The starting design is an 81-residue minibinder modelled against 8-oxo-dGTP diphosphatase from Micrococcales. All structures and binding outcomes described here are computational predictions, not measurements.

Target sequence: MTVVAALLVDDLVRPTRLLAARRSAPPELAGCWEFPGGKVEPGEDLVQALRRELREELGTELTLGDRLPAPHEEGWPLTGAWRMHLWWAVPQHRPEPLEDHDALRWLAPEDLHSVPWLRTNVAIVTAVAQRMLAG

Starting binder sequence: MSAAAASIRRARPVLSKAAAKYVDKLAEILDEVVARGGDGDEEDVEEVFKELDVDYDDDDSVRDELDYLIYIYYSISPASQ

This is the structural model for those sequences.
């Protein structure tokens, strides 16, 4: 199972804010925060899936940056055989929580751990915060 | 029983009848895997399915439903210590 997500930032060169999205569904995951994105569908490449998901969920097109390096070629491990690939991106329009989310929050890297991320995303959040602070 | 195990048990009404019969055993196994330090990697999930022993007649759609419950469990469970 392949998942794609966006690291939505204010600027690709020197990001100072990252967008976190709070899930509204399913009931078991409601209130947890995540990087916006979703599953790759048959016939899509990873970037096609990413652009489709962000259009559907947040109503925005993307200016894409680099892919976040993962510990393995298959991507960042989630549960079981699930893998996630992430790209830095700037939204071309103001993101709005149109689907599957009920809140959006722009967070500075020192505040990224202030929201309850999905547990499977916490290692990614740590890596992202470190990159933003280093840079 | 962990909060994550309780949460996947509450999903029972939206499952197929075939998947629903495994929910209690699945929740118990997942708590045991976490208790011995498992964090839900591919080997852990493979062991869960081995221990759960899903009937092959039930296999295709039931495994998808149970895999989703495992995903929920690890998404909301505390990080391992």
């Amino acid at each position: 199972m392949t998942v794609v997500a966006a690291l939505l930032v204010d600027d690709l060169v020197r990001p100072t804010r990252l967008l976190a999205a709070r899930r509204s569904a399913p009931p078991e995951l409601a209130g947890c925060w995540e990087f916006p994105g979703g599953k790759v569908e048959p016939g899509e490449d990873l970037v096609q899936a990413l652009r489709r998901e962000l259009r559907e969920e947040l109503g925005t097109e993307l200016t894409l940056g680099d892919r976040l390096p993962a510990p393995h070629e298959e991507g960042w491990p989630l549960t079981g055989a699930w893998r996630m690939h992430l790209w830095w991106a700037v939204p071309q329009h103001r993101p709005e929580p149109l689907e599957d989310h009920d809140a959006l929050r722009w967070l500075a890297p020192e505040d990224l751990h202030s929201v309850p991320w999905l547990r499977t995303n916490v290692a990614i959040v740590t890596a992202v915060a470190q990159r933003m602070l280093a840079g | 029983m962990s909060a994550a195990a309780a949460s996947i048990r509450r999903a029972r009404p939206v499952l197929s009848k075939a998947a629903a019969k495994y929910v209690d055993k699945l929740a118990e196994i997942l708590d045991e895997v976490v208790a011995r330090g498992g964090d839900g990697d591919e080997e852990d999930v493979e062991e869960v399915f081995k221990e759960l022993d899903v009937d092959y007649d039930d296999d295709d759609s039931v495994r998808d439903e149970l895999d989703y419950l495992i995903y929920i469990y690890y998404s909301i469970s505390p990080a391992s210590q």

The binder meets the target mainly through its fourth helix. There, D67 hydrogen-bonds to target W82, Y71 rests against the same tryptophan, I72 lies on target E28 and L29, and Y74 contacts target T79 and R119. The backbones of binder D39, Y74 and S75 all hydrogen-bond to target R119.

A second patch comes from helix 3 and the loop before it. Binder G40 shares a backbone hydrogen bond with target G80, V45 leans on that glycine, and E42 covers target G80 and A81 while forming a salt bridge with target R83. Each variant is built on and compared with the current lead, initially this design.

## Variant 1: S7I

S7I replaces a helix 1 serine that grazes target E28. The predicted binding call is a loss. The variant cannot be placed reliably on the target, so its contacts offer no explanation, though a hydrophobic side chain may be a poor neighbour for the glutamate.

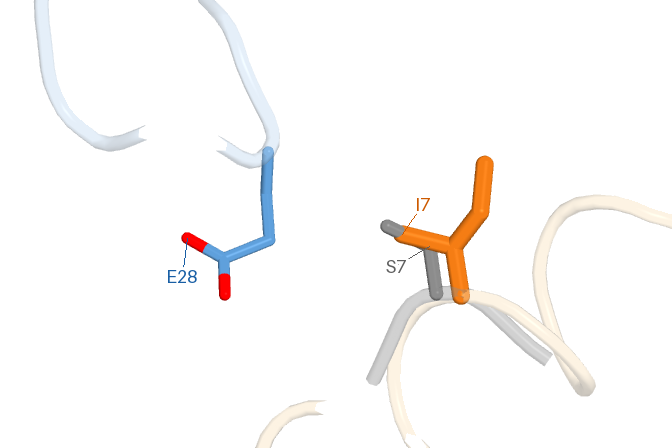
S7I near target E28, with the old side chain in gray, the new one in orange and the target in blue. Only one of the repeated predictions is pictured each time, with dashes for its possible hydrogen bonds; the text goes by what most predictions agree on, which may be fewer bonds.

## Variant 2: S75E

S75E changes a helix 4 serine whose contact is a backbone-to-backbone hydrogen bond with target R119. The substitution is predicted to be favorable for binding, and the variant becomes the current lead.

E75 nestles against target L29, L118, R119 and T120, hydrogen-bonding to the backbone of R119 and T120 and to the T120 side chain. These two residues begin a helix, where exposed backbone NH groups probably suit a carboxylate. Elsewhere, binder Y68 gains contact with target P26 and Y71 shifts from target W82 to L29, while target R119 loses its bond to binder D39 and its packing with Y74.

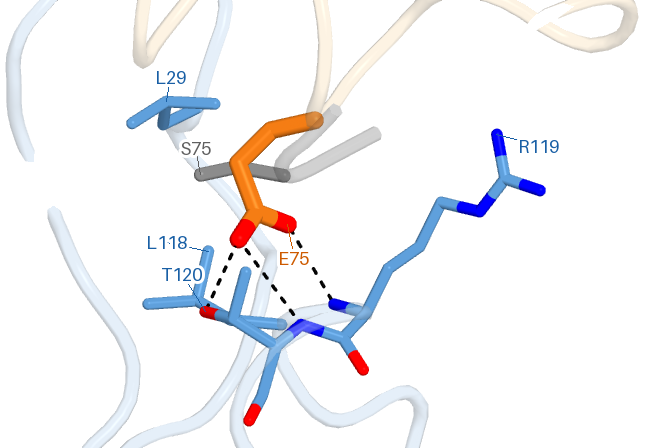
S75E with target L29, L118, R119 and T120.

## Variant 3: E75K

E75K reverses the charge of the glutamate bonded to target R119 and T120. Put simply, the binder is expected to stick much less tightly. No dependable binding geometry emerges. Lysine cannot accept the hydrogen bonds that glutamate does, and its positive charge is probably unwelcome at the start of a helix and beside an arginine.

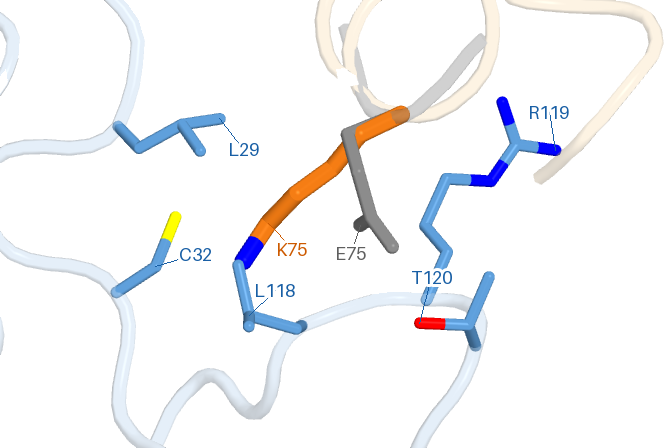
E75K laid onto the lead's pose, with target L29, C32, L118, R119 and T120.

## Variant 4: V45T, R63W, D67F

V45T alters the valine on target G80, R63W an arginine with no persistent target contact, and D67F an aspartate that now only brushes target M1 and W82. Together, they sharply lower predicted affinity. The binder's placement becomes uncertain. Added polarity at position 45 or aromatic bulk on helix 4 could be responsible, but the effects cannot be separated.

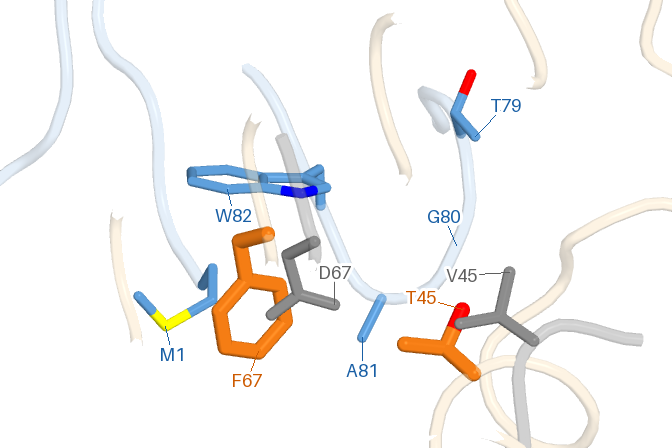
D67F and V45T with target M1, T79, G80, A81 and W82.

## Variant 5: A11S, V45F

A11S changes a helix 1 alanine just within reach of target E28, and V45F enlarges the valine on target G80. The variant is computationally annotated as strongly affinity-lowering. It has no well-defined bound arrangement. Phenylalanine may be too large to sit so near the target backbone, although A11S could also contribute.

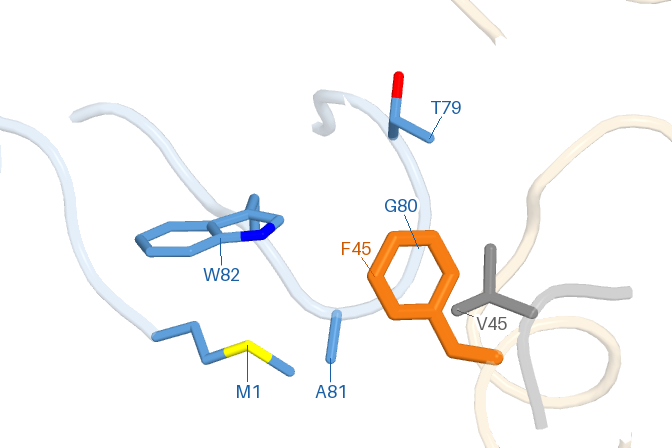
V45F with target M1, T79, G80, A81 and W82.

## Variant 6: D67S, Y68H, E75G

D67S, Y68H and E75G all fall on helix 4. D67 skims target M1 and W82, Y68 hydrogen-bonds to target R23 and rests on P26, and E75 bonds to target R119 and T120. In the prediction, this variant seems to bind far less strongly than the current lead. Its contacts are unresolved. Removal of the E75 carboxylate is a plausible cause, though it is not tested alone here.

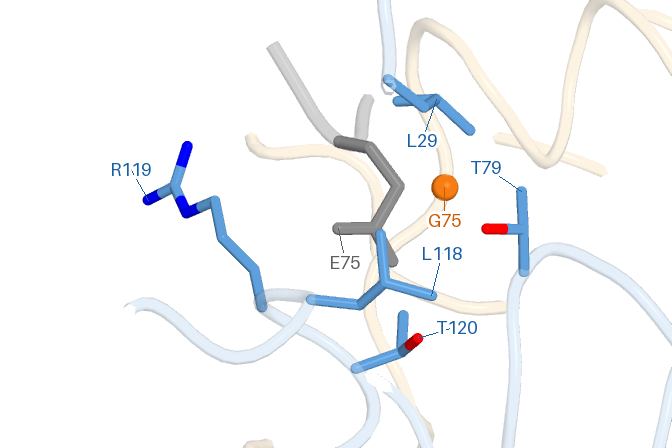
E75G superimposed on the lead's pose, with target L29, T79, L118, R119 and T120.

## Variant 7: Y71Q, S77L

Y71Q replaces the tyrosine lying on target L29, and S77L changes a serine just past helix 4 whose backbone bonds to target R119. The computed binding call is a gain, and both substitutions are carried forward.

Q71 settles against target T79 and W82, while L77 makes only glancing contact with target R119. The slimmer, flexible glutamine may fit beside the threonine and tryptophan better than a ring does, but the gain belongs to the pair.

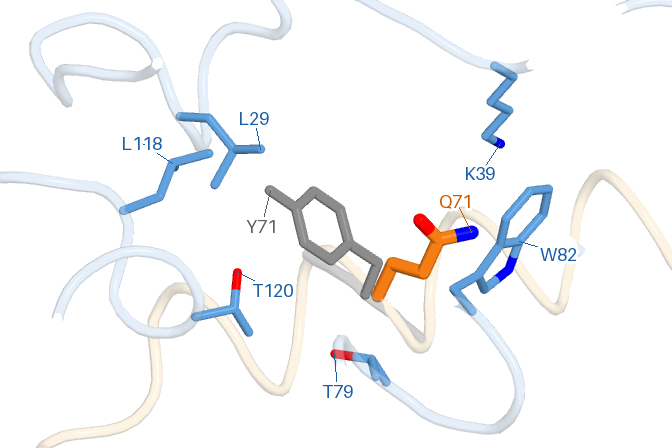
Y71Q with target L29, K39, T79, W82, L118 and T120.

## Variant 8: A11V

A11V enlarges the helix 1 alanine that lightly touches target E28. The substitution is modelled as unfavorable for binding. V11 remains just as marginal a contact, although binder E75 regains packing against target R119. These contacts do not explain the loss.

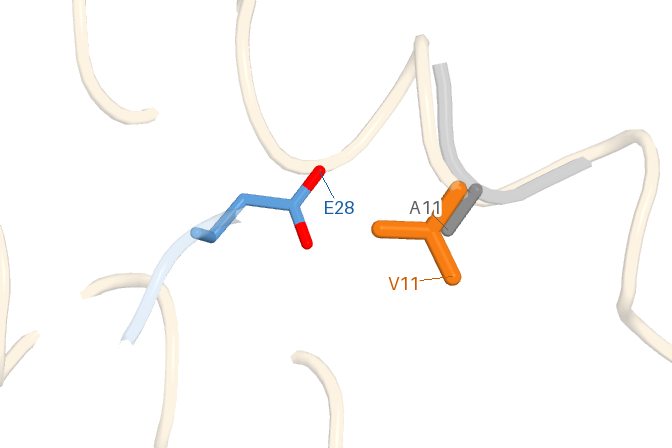
A11V beside target E28.

## Variant 9: E75K

E75K is now made in the lead carrying Q71 and L77, where the glutamate contacts target L29, L118 and T120 and bonds to target R119 and T120. In short, the modelled binder holds the target far less tightly. No reliable placement is found. The same result in two backgrounds supports the inference that this site favors a hydrogen-bond acceptor and disfavors a cation.

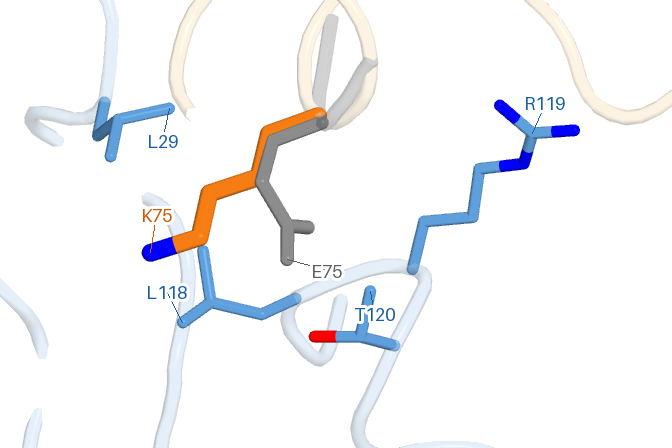
E75K laid onto the lead's pose, with target L29, L118, R119 and T120.

## Variant 10: I72R, E75M

I72R puts a charge in place of the isoleucine on target P26 and E28, and E75M removes the carboxylate bonded to target R119 and T120. The effect on this binder is a steep drop in predicted affinity. The bound geometry is uncertain. Methionine has roughly the reach of glutamate without its hydrogen bonding, so filling the space may not suffice, but I72R confounds that reading.

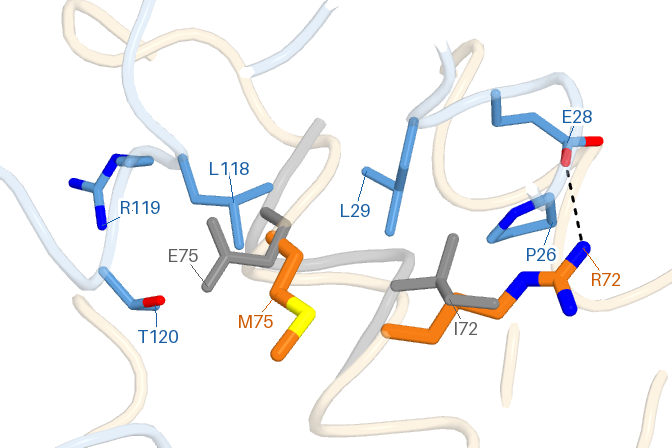
E75M and I72R with target P26, E28, L29, L118, R119 and T120.

## Variant 11: L52V, A79V

L52V shortens a helix 3 leucine with no lasting target contact, and A79V enlarges an alanine in the binder's tail that grazes target R119. The prediction marks this variant as affinity-enhancing, and it becomes the current lead.

Binder V79 now lies against target R119, while V52 stays out of the interface. Valine may offer more nonpolar surface to the arginine's long side chain, although an effect of L52V within the binder cannot be excluded.

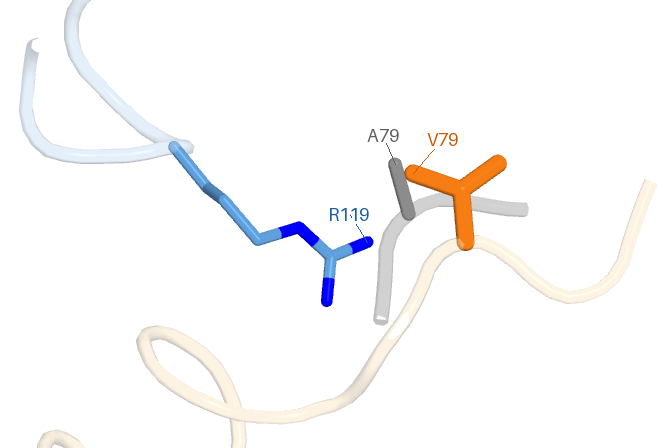
A79V beside target R119.

## Variant 12: I70V, Y74W

I70V trims an isoleucine that brushes target T79. Y74W enlarges the ring resting on that threonine, at a position whose backbone bonds to target R119. The modelled variant appears to bind less strongly than the current lead. Both new residues keep the contacts of the old ones, leaving the loss unexplained.

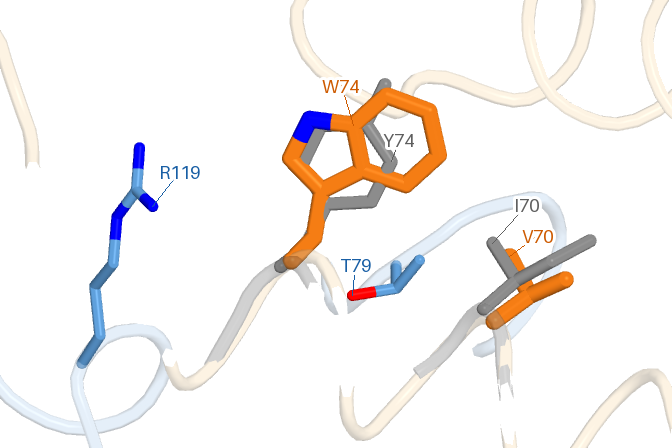
Y74W and I70V with target T79 and R119.

## Variant 13: Y68G, Q71I, V79Y

Y68G removes the ring on target P26, Q71I replaces the glutamine on target W82, and V79Y enlarges the valine on target R119. The predicted binding call is a large loss. New contacts cannot be assigned with confidence. Glycine gives up packing surface and tends to destabilize helices, so it may contribute, as may either of the other changes.

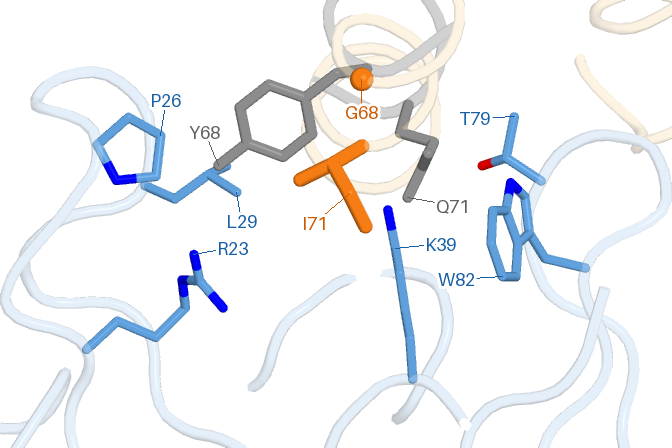
Q71I and Y68G overlaid on the lead's pose, with target R23, P26, L29, K39, T79 and W82.

## Variant 14: I72V, L77K

I72V shortens the isoleucine on target P26 and E28, and L77K changes a leucine whose backbone bonds to target R119 in the current lead. The pair is computed to be highly unfavorable for binding. The binder finds no clear position on the target. Thinner packing at position 72 and repulsion between K77 and the target arginine are both possible causes.

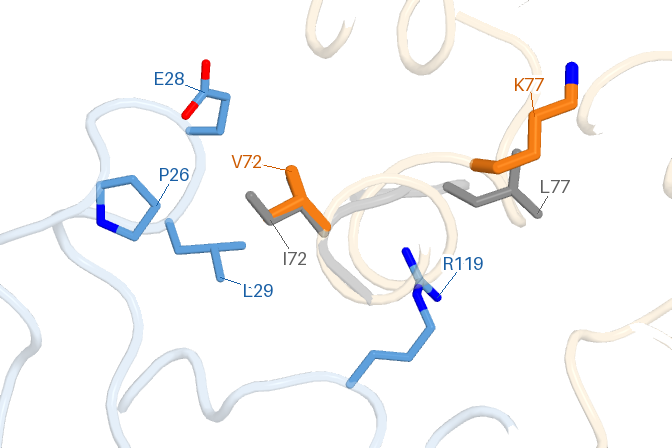
I72V and L77K with target P26, E28, L29 and R119.

## Variant 15: Q71N, I72R, I76N

Q71N shortens the glutamine on target W82, I72R replaces the isoleucine on target P26 and E28, and I76N replaces another on target E28. Put plainly, the binder is predicted to stick far less tightly. No trustworthy model of the complex results. Making both isoleucines polar probably erodes the hydrophobic face of helix 4, though Q71N may share the responsibility.

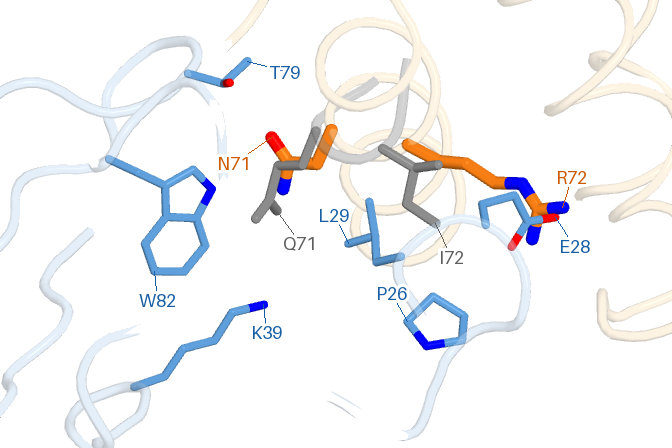
I72R and Q71N laid onto the lead's pose, with target P26, E28, L29, K39, T79 and W82.

## Variant 16: V45T, E75R, L77S

V45T alters the valine on target G80, E75R replaces the glutamate bonded to target R119 and T120, and L77S restores serine where the binder backbone bonds to target R119. Their combined effect is to lower expected affinity greatly. The interface is left undefined. Arginine at position 75 plausibly meets the same difficulty as lysine, although it is not isolated here.

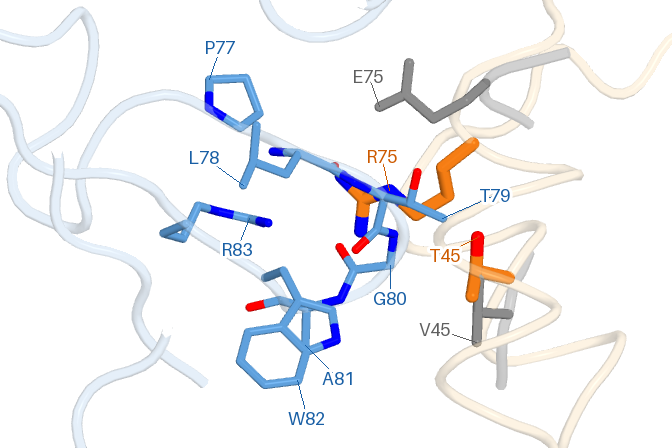
E75R and V45T superimposed on the lead's pose, with target residues P77 through R83.

## Variant 17: G40H, Y68I, Y74E

G40H adds a side chain to the loop glycine that bonds to the backbone of target G80. Y68I and Y74E remove the rings on target P26 and T79, respectively. The computed annotation is strongly affinity-lowering. With no reliable bound structure, the cause is open: the loop may need glycine's backbone freedom, or the aromatic packing may be missed.

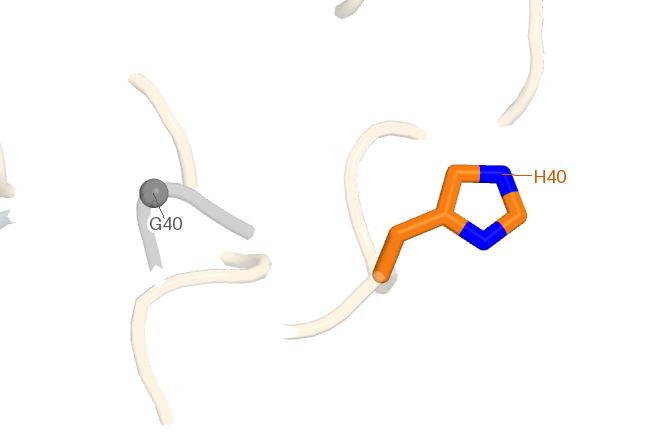
G40H laid onto the lead's pose, with no target residue close enough to draw.

## Variant 18: D41S, Y74F, I76L

D41S changes a loop aspartate that skims target G80, Y74F removes the hydroxyl from the ring on target T79, and I76L reshapes the side chain on target E28. This variant seems, by prediction, to bind more strongly than the current lead, and replaces it.

S41 and F74 keep the earlier contacts, including the backbone bond from position 74 to target R119. L76 reaches target L29 as well as E28, binder I72 also gains target L29, and L77 packs against target R119. Fuller hydrophobic coverage of target L29 is a likely reason, but no single substitution can be credited.

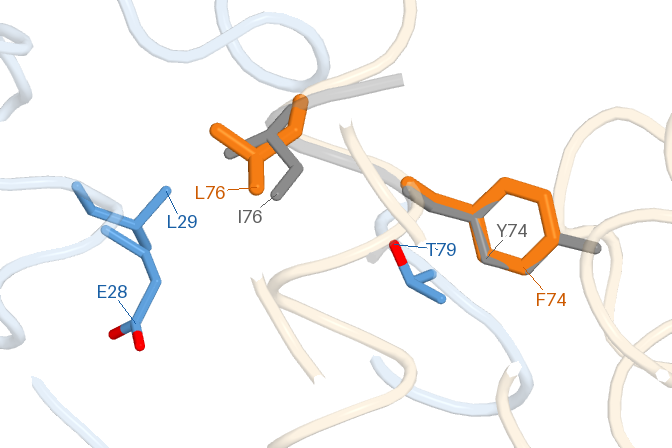
Y74F and I76L with target E28, L29 and T79.

## Variant 19: D64E

D64E lengthens a helix 4 aspartate that makes no sustained contact with the target. The predicted binding call is essentially no change, and the current lead is retained. E64 also stays clear of the target, consistent with a conservative change outside the interface.

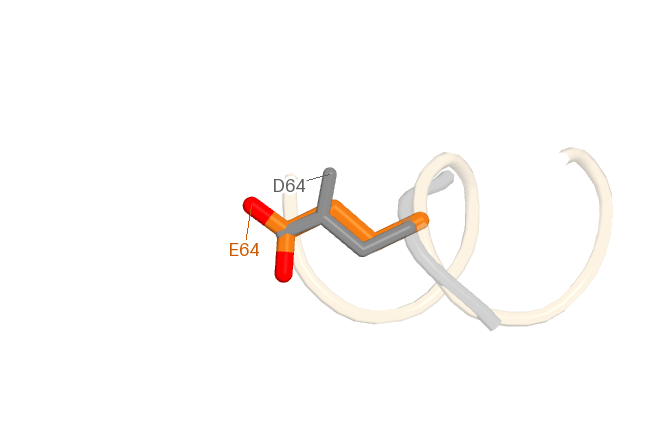
D64E, with no target residue near enough to be shown.

## The final design

The best design overall is variant 18, which carries D41S, L52V, Y71Q, Y74F, S75E, I76L, S77L and A79V. It is predicted to bind far better than the starting design, and its interface is modelled with confidence.

Final binder sequence: MSAAAASIRRARPVLSKAAAKYVDKLAEILDEVVARGGDGSEEDVEEVFKEVDVDYDDDDSVRDELDYLIQIYFELLPVSQ

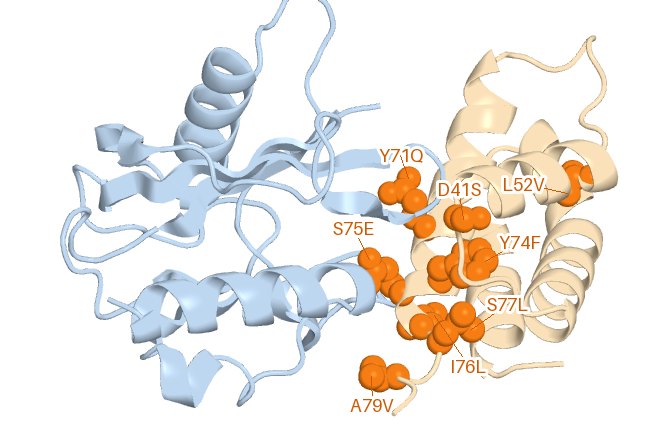
The final complex, with the target in pale blue, the binder in pale orange and side chains that differ from the start as orange spheres.

## What the target wants from a binder

The predictions most clearly favor glutamate at binder position 75, where it hydrogen-bonds to the start of the target helix at R119 and T120. It is the only substitution that improves predicted binding when tested alone, and every variant that replaces it fares far worse.

Around this anchor, the favored designs present mostly nonpolar side chains, although the evidence comes from combined substitutions. Aromatic Y68 and aliphatic I72 and L76 cover the target loop bearing P26, E28 and L29. A phenylalanine or tyrosine at position 74 rests on target T79, and L77 lies against target R119. Valine at binder position 79 accompanies a gain, but its contact is not among the firm ones in the final complex. Near target W82, the lead uses polar residues, with Q71 packing and D67 hydrogen-bonding.

At the second patch, the predictions favor keeping G40 for its backbone bond and a compact V45 against target G80. Binder E42 retains its salt bridge to target R83, though it is never varied.

The predictions argue most directly against a positive charge at position 75, and also against larger hydrophobic residues at positions 7 and 11 near target E28. With less certainty about the individual causes, they disfavor smaller or charged residues at 72, polar residues at 76 and 77, loss of the ring at 68, tryptophan or glutamate at 74, and added bulk or polarity at 40 and 45.